# Reshaping a nanobody against an Apilactobacillus N-acetyltransferase

The target is an N-acetyltransferase from Apilactobacillus: MQFSYDQENIYLIDNDYAIAKANFTVKNNILSINHIIVEKQYRGKGIARQLMLEVIKYSEKNNLLICPICEYAKMFFKHNSKYDHLLNN

The starting nanobody, numbered sequentially along its chain, is: QVQLVESGGGMVQPGGSLRLSCAASGFYIHLFWMSWVRRAPGKGPEWVSTIADVEGTTYYADSVKGRFTISRDNAKNTLYLQMNSLKPEDTALYYCARNSAPSTALEAMTYWGQGTQVTVSS

Modelled complex:
Amino acid sequence: MQFSYDQENIYLIDNDYAIAKANFTVKNNILSINHIIVEKQYRGKGIARQLMLEVIKYSEKNNLLICPICEYAKMFFKHNSKYDHLLNN
Amino acid sequence: QVQLVESGGGMVQPGGSLRLSCAASGFYIHLFWMSWVRRAPGKGPEWVSTIADVEGTTYYADSVKGRFTISRDNAKNTLYLQMNSLKPEDTALYYCARNSAPSTALEAMTYWGQGTQVTVSS
Repeated sequence: MQFSYDQENIYLIDNDYAIAKANFTVKNNILSINHIIVEKQYRGKGIARQLMLEVIKYSEKNNLLICPICEYAKMFFKHNSKYDHLLNN
Repeated sequence: QVQLVESGGGMVQPGGSLRLSCAASGFYIHLFWMSWVRRAPGKGPEWVSTIADVEGTTYYADSVKGRFTISRDNAKNTLYLQMNSLKPEDTALYYCARNSAPSTALEAMTYWGQGTQVTVSS
């Protein structure tokens, strides 16, 4: 499995097929996480968590703060307070 | 580089059928809500049909229910609209659109193709 990127999305690719994505927007050095989508057969396998960790890596590399918009992202940061320094307050 | 290219429009008699295609590039259609929208002569845009991401739940405007079928081929990254029992009031420029949100509202449709003309006349 590998990650692929465009200006609005991080995709997780398995055998040339996108099985999941994280959708975001970047404005004023804030990355807003809008949606996390995972193919039904890949749910419950930690894929959404892998995407969140990749979003965090991307944000750190590009010196961005994070605004969790979607419910999964909000819950992720609620349960992982070690990343609170990335949140846009 | 999101790109949507519609094809398959043409002239058809009332009661006839057409199948529209929308070739997508720069993204993976099965991970987005995708829509068909039409613009009749002298009118604003009218939502026709939407297919949801992943599970592919389908939604239709009342005016086309039972006559039109939205579908996709994820391997070909192509969206389809099968139009049966066509009526003169179906005459319009038909657009393929990618939605920015899980919604059937026109405001959610942010990337559009150039459209393909469908003309239904006797």

Nothing here has been measured: every structure and outcome is a computed prediction.

## F32Y and R98Y

In the starting nanobody, Phe32 of the CDR1 loop rests against the target's Lys21, and Arg98 of CDR3 forms a salt bridge with the target's Glu8. This mutant turns both into tyrosine.

It is predicted to bind far worse, so the starting design remains the incumbent. The model cannot place the mutant reliably. Losing the charge pair is a plausible cause, but either replacement could be responsible.

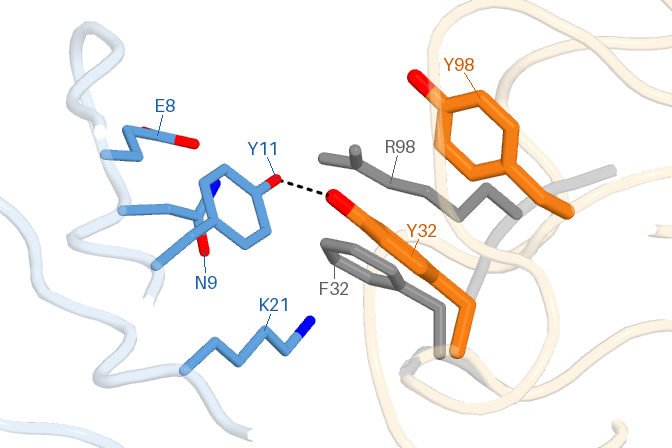
F32Y and R98Y, with old side chains in gray, new ones in orange, and target residues Glu8, Asn9, Tyr11 and Lys21 in blue. These views use one predicted model apiece and draw its polar contacts as dashes; only those that persist from model to model count as bonds in the text.

## Y28W

Tyr28 in CDR1 lies against the target's Tyr11, Ile13 and Ala18. Replacing it with tryptophan is expected to enhance affinity, and this mutant becomes the incumbent.

Trp28 keeps those partners and also reaches the target's Tyr17. Elsewhere, the binder's Phe32 and Val54 pick up contacts with target Tyr11 and Ile37, respectively. The broader indole ring probably covers this largely hydrophobic patch more fully.

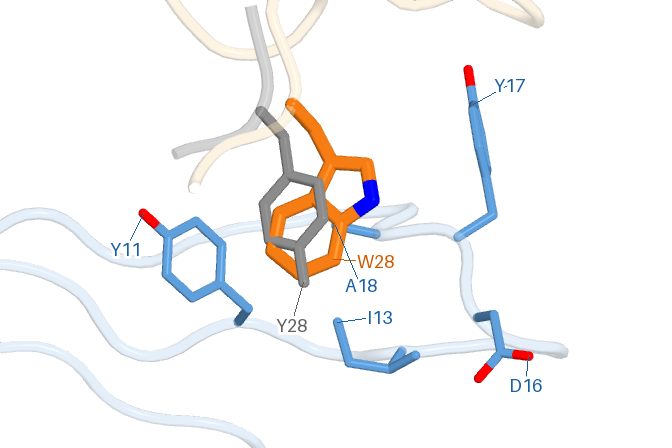
Y28W beside target residues Tyr11, Ile13, Asp16, Tyr17 and Ala18.

## E55G

Glu55 in CDR2 forms a salt bridge with the target's Arg43, and E55G removes its side chain. The result is a far poorer predicted binder and is set aside.

No dependable complex emerges. Glycine gives up the charge and also makes the backbone more flexible, so the cost may come from the missing salt bridge, a looser CDR2, or both.

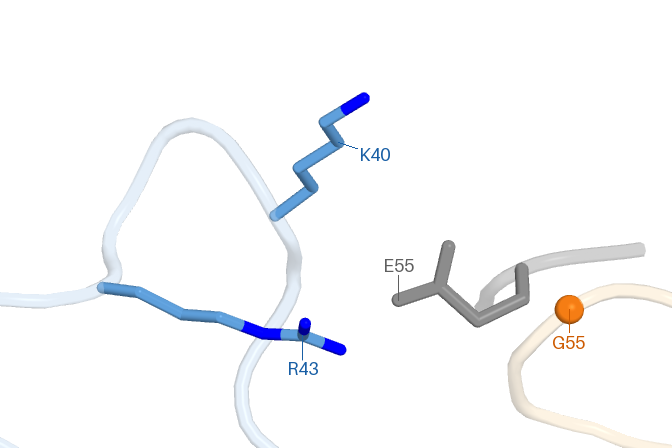
E55G near the target's Lys40 and Arg43.

## H30F

His30 in CDR1 hydrogen bonds to the target's Tyr17 and the backbone of Ala18, while leaning on Tyr17 and Glu39. Putting phenylalanine here is predicted to weaken binding sharply, and the incumbent stands.

The mutant's position on the target is uncertain. Phenylalanine offers a flat ring but lacks histidine's nitrogens, which suggests that hydrogen bonding matters at this site.

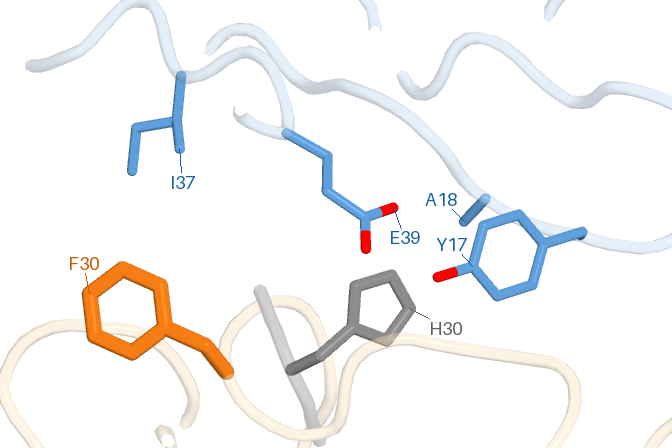
H30F with target residues Tyr17, Ala18, Ile37 and Glu39.

## F32N

In the incumbent, Phe32 of CDR1 touches the target's Tyr11. With the smaller, polar asparagine in its place, the nanobody is predicted to bind better, and F32N is carried forward alongside Y28W.

Asn32 hydrogen bonds to the target's Tyr11 and Lys21. Both have polar tips, which an amide likely suits better than a phenyl ring does. The surroundings adjust too: the binder's Val2, Phe27 and Trp28 now meet target Asp6, Tyr11 and Ser4, respectively. Meanwhile Trp28 leaves target Tyr17, and the binder's Val54 leaves target Ile37 and Glu39.

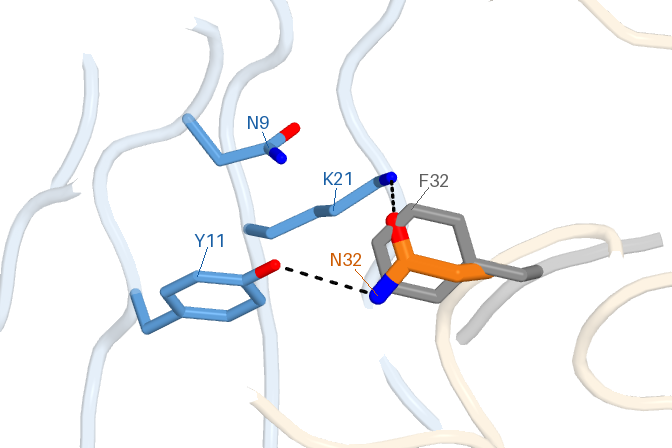
F32N next to the target's Asn9, Tyr11 and Lys21.

## R98K

Arg98 in CDR3 now forms salt bridges with the target's Asp6 and Glu8 and a hydrogen bond with its Tyr11. R98K substitutes lysine, which is also positively charged. This is expected to reduce affinity greatly, so arginine stays.

Lys98 finds no lasting partner. The binder also loses the recently gained contacts of Val2, Phe27 and Trp28, although Val54 returns to target Ile37 and Glu55 pairs with target Arg43. Charge alone seems insufficient: arginine's flat guanidinium group can bond in several directions over a span that lysine's amine cannot cover.

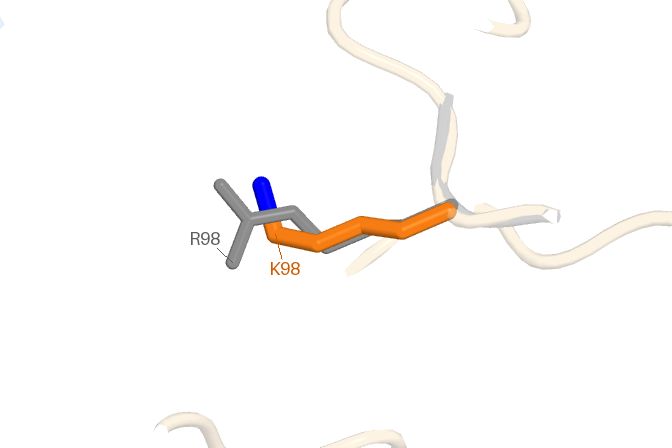
R98K, with the old binder laid onto the new pose and no target residue close enough to draw.

## R98K and S100H

This mutant combines lysine at 98 with histidine at 100, both in CDR3. The incumbent's Arg98 engages target Asp6, Glu8 and Tyr11, and its Ser100 hydrogen bonds to the same Glu8. Predicted binding is far worse, and neither replacement is kept.

Neither new side chain holds on to the target. The binder's Val2, Phe27 and Trp28 again lose contacts, while Val54 gains target Glu39 and Glu55 gains target Arg43. R98K alone could account for the decline, so the effect of S100H is unclear.

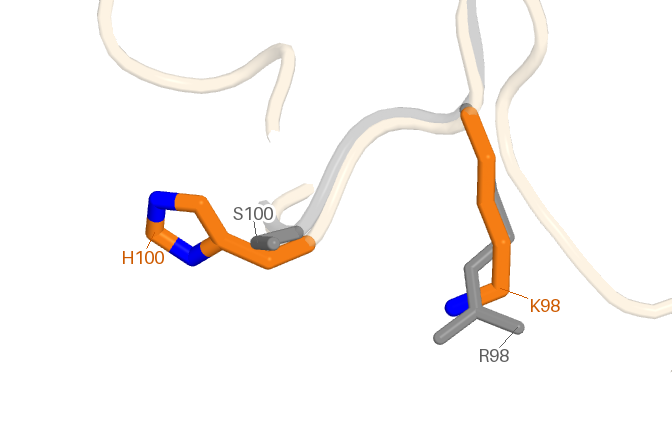
R98K and S100H, with the old binder overlaid on the new pose and no target residue within drawing range.

## H30F alongside Asn32

H30F now goes into the incumbent carrying Asn32. Here the binder's His30 nestles against target Tyr17 and Ala18, hydrogen bonding to the former and to the backbone of the latter.

Once more the mutant is a much poorer predicted binder and is dropped. It has no trustworthy placement, and the same result in a second background supports the idea that position 30 needs a hydrogen bonding group.

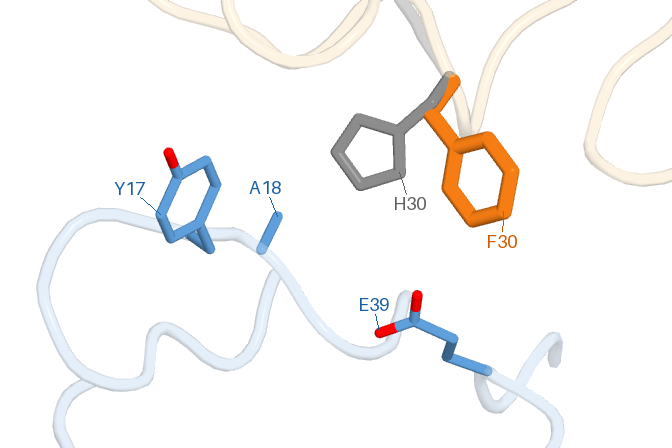
H30F beside the target's Tyr17, Ala18 and Glu39.

## H30R

H30R exchanges that same CDR1 histidine, with its bonds to target Tyr17 and the Ala18 backbone, for a long, positive side chain. The mutant is predicted to bind worse, though the drop is smaller than with phenylalanine, and His30 remains.

Arg30 keeps the backbone bond and adds a salt bridge to target Glu39, but touches Tyr17 without hydrogen bonding to it. The binder's Leu31 loses target Ala20, and Arg98 and Ser100 lose their hydrogen bonds to target Tyr11 and Glu8, respectively. The new charge pair apparently does not repay these disturbances.

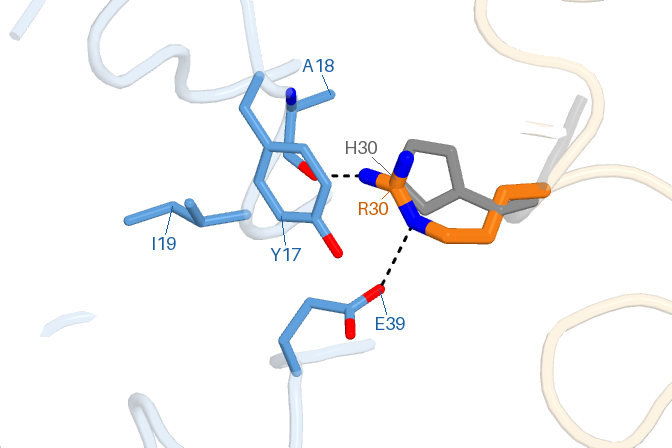
H30R among target residues Tyr17, Ala18, Ile19 and Glu39.

## L31N and P102L

Leu31 in CDR1 sits among the target's Tyr11, Ala18, Ala20 and Lys21, with its backbone hydrogen bonded to Lys21. Pro102 in CDR3 touches target His35. Changing them to asparagine and leucine, respectively, is predicted to weaken binding severely, leaving the incumbent in place.

The model settles on no convincing arrangement. A polar amide may be ill suited to leucine's mostly nonpolar seat, and removing proline may loosen CDR3, but the two effects cannot be separated.

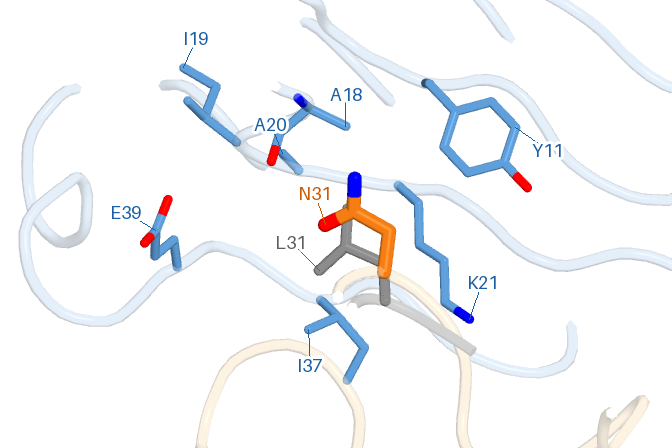
L31N with nearby target residues, including Tyr11, Ala18, Ala20 and Lys21.

## F27I

Phe27 in CDR1 leans on the target's Tyr11, and F27I trades its ring for a branched aliphatic group. A large reduction in affinity is expected, so phenylalanine is retained.

The predicted complex is too uncertain to read contacts from. The ring may help by meeting Tyr11 or by supporting the shape of CDR1.

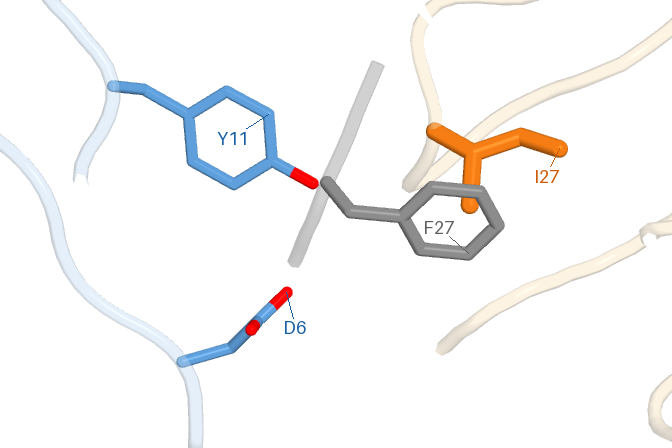
F27I near the target's Asp6 and Tyr11.

## L31M and P102R

Methionine replaces Leu31, which contacts target Tyr11, Ala18, Ala20 and Lys21, and arginine replaces Pro102, which contacts target His35. This mutant is a better predicted binder and takes over as the incumbent.

Met31 preserves leucine's contacts and extends to the target's Ile19, Ile37 and Glu39, while Arg102 still lies against His35. The binder's Trp28 regains target Tyr17 and Val54 regains target Ile37, as Val2 and Phe27 let go of their partners. Methionine's flexible, unbranched chain plausibly fits further across the target's strands, although neither replacement is tested alone and either could supply the gain.

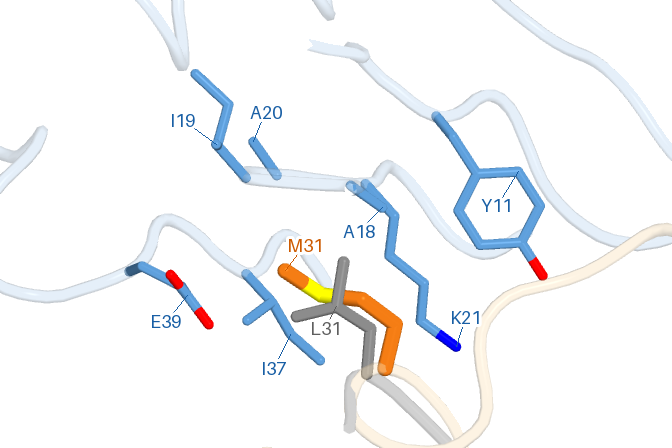
L31M against target residues Tyr11, Ala18, Ile19, Ala20, Lys21, Ile37 and Glu39.

## N99R and R102S

Within CDR3, Asn99 has no stable target partner, while Arg102 rests on target His35. With arginine at 99 and serine at 102, the nanobody is predicted to bind far worse, and the pair is discarded.

Arg99 only grazes target Glu8, and Ser102 brushes target Glu8 and Thr25 in place of His35. The binder's Asp53 loses target Ile37, though Val2 and Phe27 recover their contacts and the Ala101 backbone bonds to target Glu8. Giving up the hold around His35 and Ile37 may outweigh those additions.

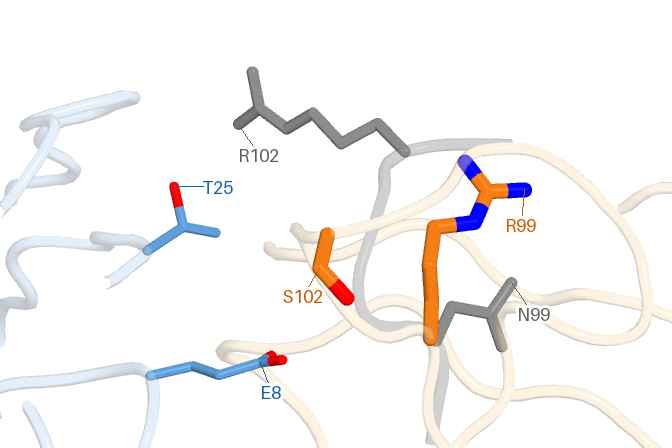
R102S and N99R near target Glu8 and Thr25, with the old binder laid onto the new pose.

## W28I and M31I

In CDR1, Trp28 covers the target's Ser4, Tyr11, Ile13, Tyr17 and Ala18 and hydrogen bonds to its Asp16 backbone. Met31 stretches from target Tyr11 to Ile37 and Glu39. Making both isoleucine is expected to reduce affinity steeply, and the incumbent is unchanged.

No reliable binding geometry is found. Isoleucine is hydrophobic but short and branched near the backbone, so it may lack the reach needed at one or both sites.

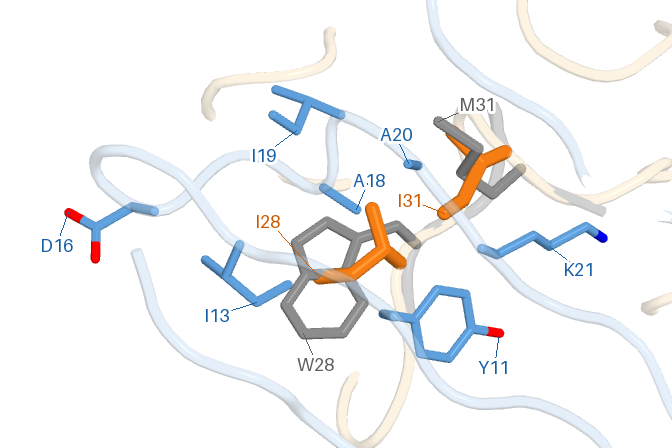
M31I and W28I with target residues including Tyr11, Ile13, Asp16, Ala18 and Lys21.

## M31W

Here only Met31 changes, to tryptophan, in its seat between target Tyr11, Ala18 through Lys21, Ile37 and Glu39. The mutant is a far poorer predicted binder, so methionine stays.

The model is unsure where this nanobody sits. A rigid indole is probably too bulky for a site that accommodates leucine and methionine.

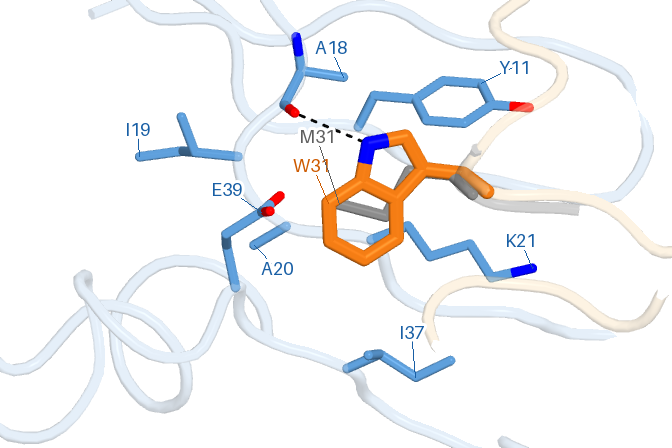
M31W amid target residues including Tyr11, Ala18, Ala20, Lys21 and Ile37.

## R98L

R98L puts nonpolar leucine where the CDR3 arginine bonds with the target's Asp6, Glu8 and Tyr11. The replacement is predicted to weaken binding greatly and is not adopted.

Leu98 makes no persistent contact and the nanobody shifts, with Trp28 losing target Ser4 and Tyr17, and Met31 losing target Glu39. Together with the lysine result, this suggests that arginine's polar network helps position the whole binder.

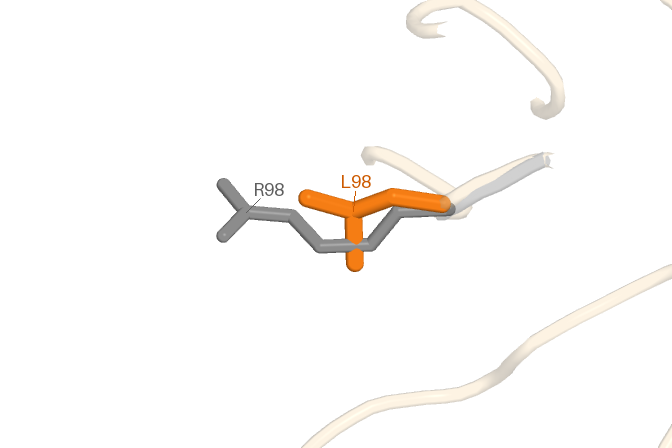
R98L, with the old binder superimposed on the new pose and no target residue near enough to show.

## What the predictions favor

The best design overall carries Y28W, L31M, F32N and P102R, and is predicted to bind far better than the start, with a confidently modelled interface: QVQLVESGGGMVQPGGSLRLSCAASGFWIHMNWMSWVRRAPGKGPEWVSTIADVEGTTYYADSVKGRFTISRDNAKNTLYLQMNSLKPEDTALYYCARNSARSTALEAMTYWGQGTQVTVSS

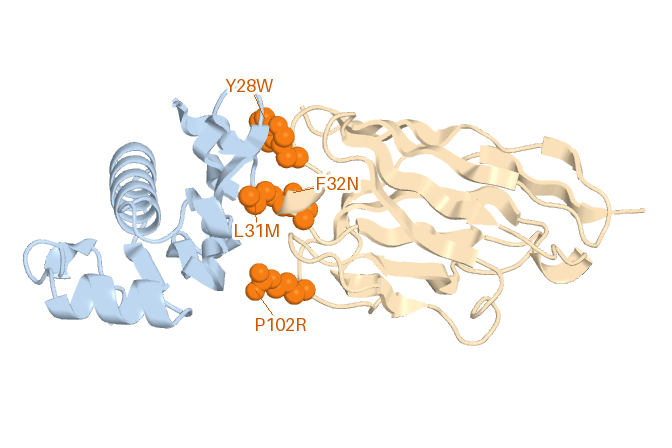
The final complex, with the target in pale blue, the binder in pale orange, and the side chains from Y28W, L31M, F32N and P102R as orange spheres.

The predictions favor a CDR1 fitted closely to the target's strands around Tyr11 and Tyr17 through Lys21. That means a broad aromatic at binder position 28, a hydrogen bonding histidine at 30, a flexible, medium-sized hydrophobic chain at 31 and a small amide at 32.

In CDR3, they favor arginine at 98 to engage target Asp6, Glu8 and Tyr11, with the binder's Ser100 and Tyr111 also meeting Glu8. Arg102 rests on target His35, though its separate value is unknown, and Asp53 and Val54 of CDR2 cover target Ile37.

The models argue against lysine or leucine at 98, phenylalanine or arginine at 30, and tryptophan at 31. Asparagine at 31 and isoleucine at 28 or 31 are suspect, but appear only in paired replacements. F27I and E55G are also disfavored, even though neither position contacts the target steadily in the final model.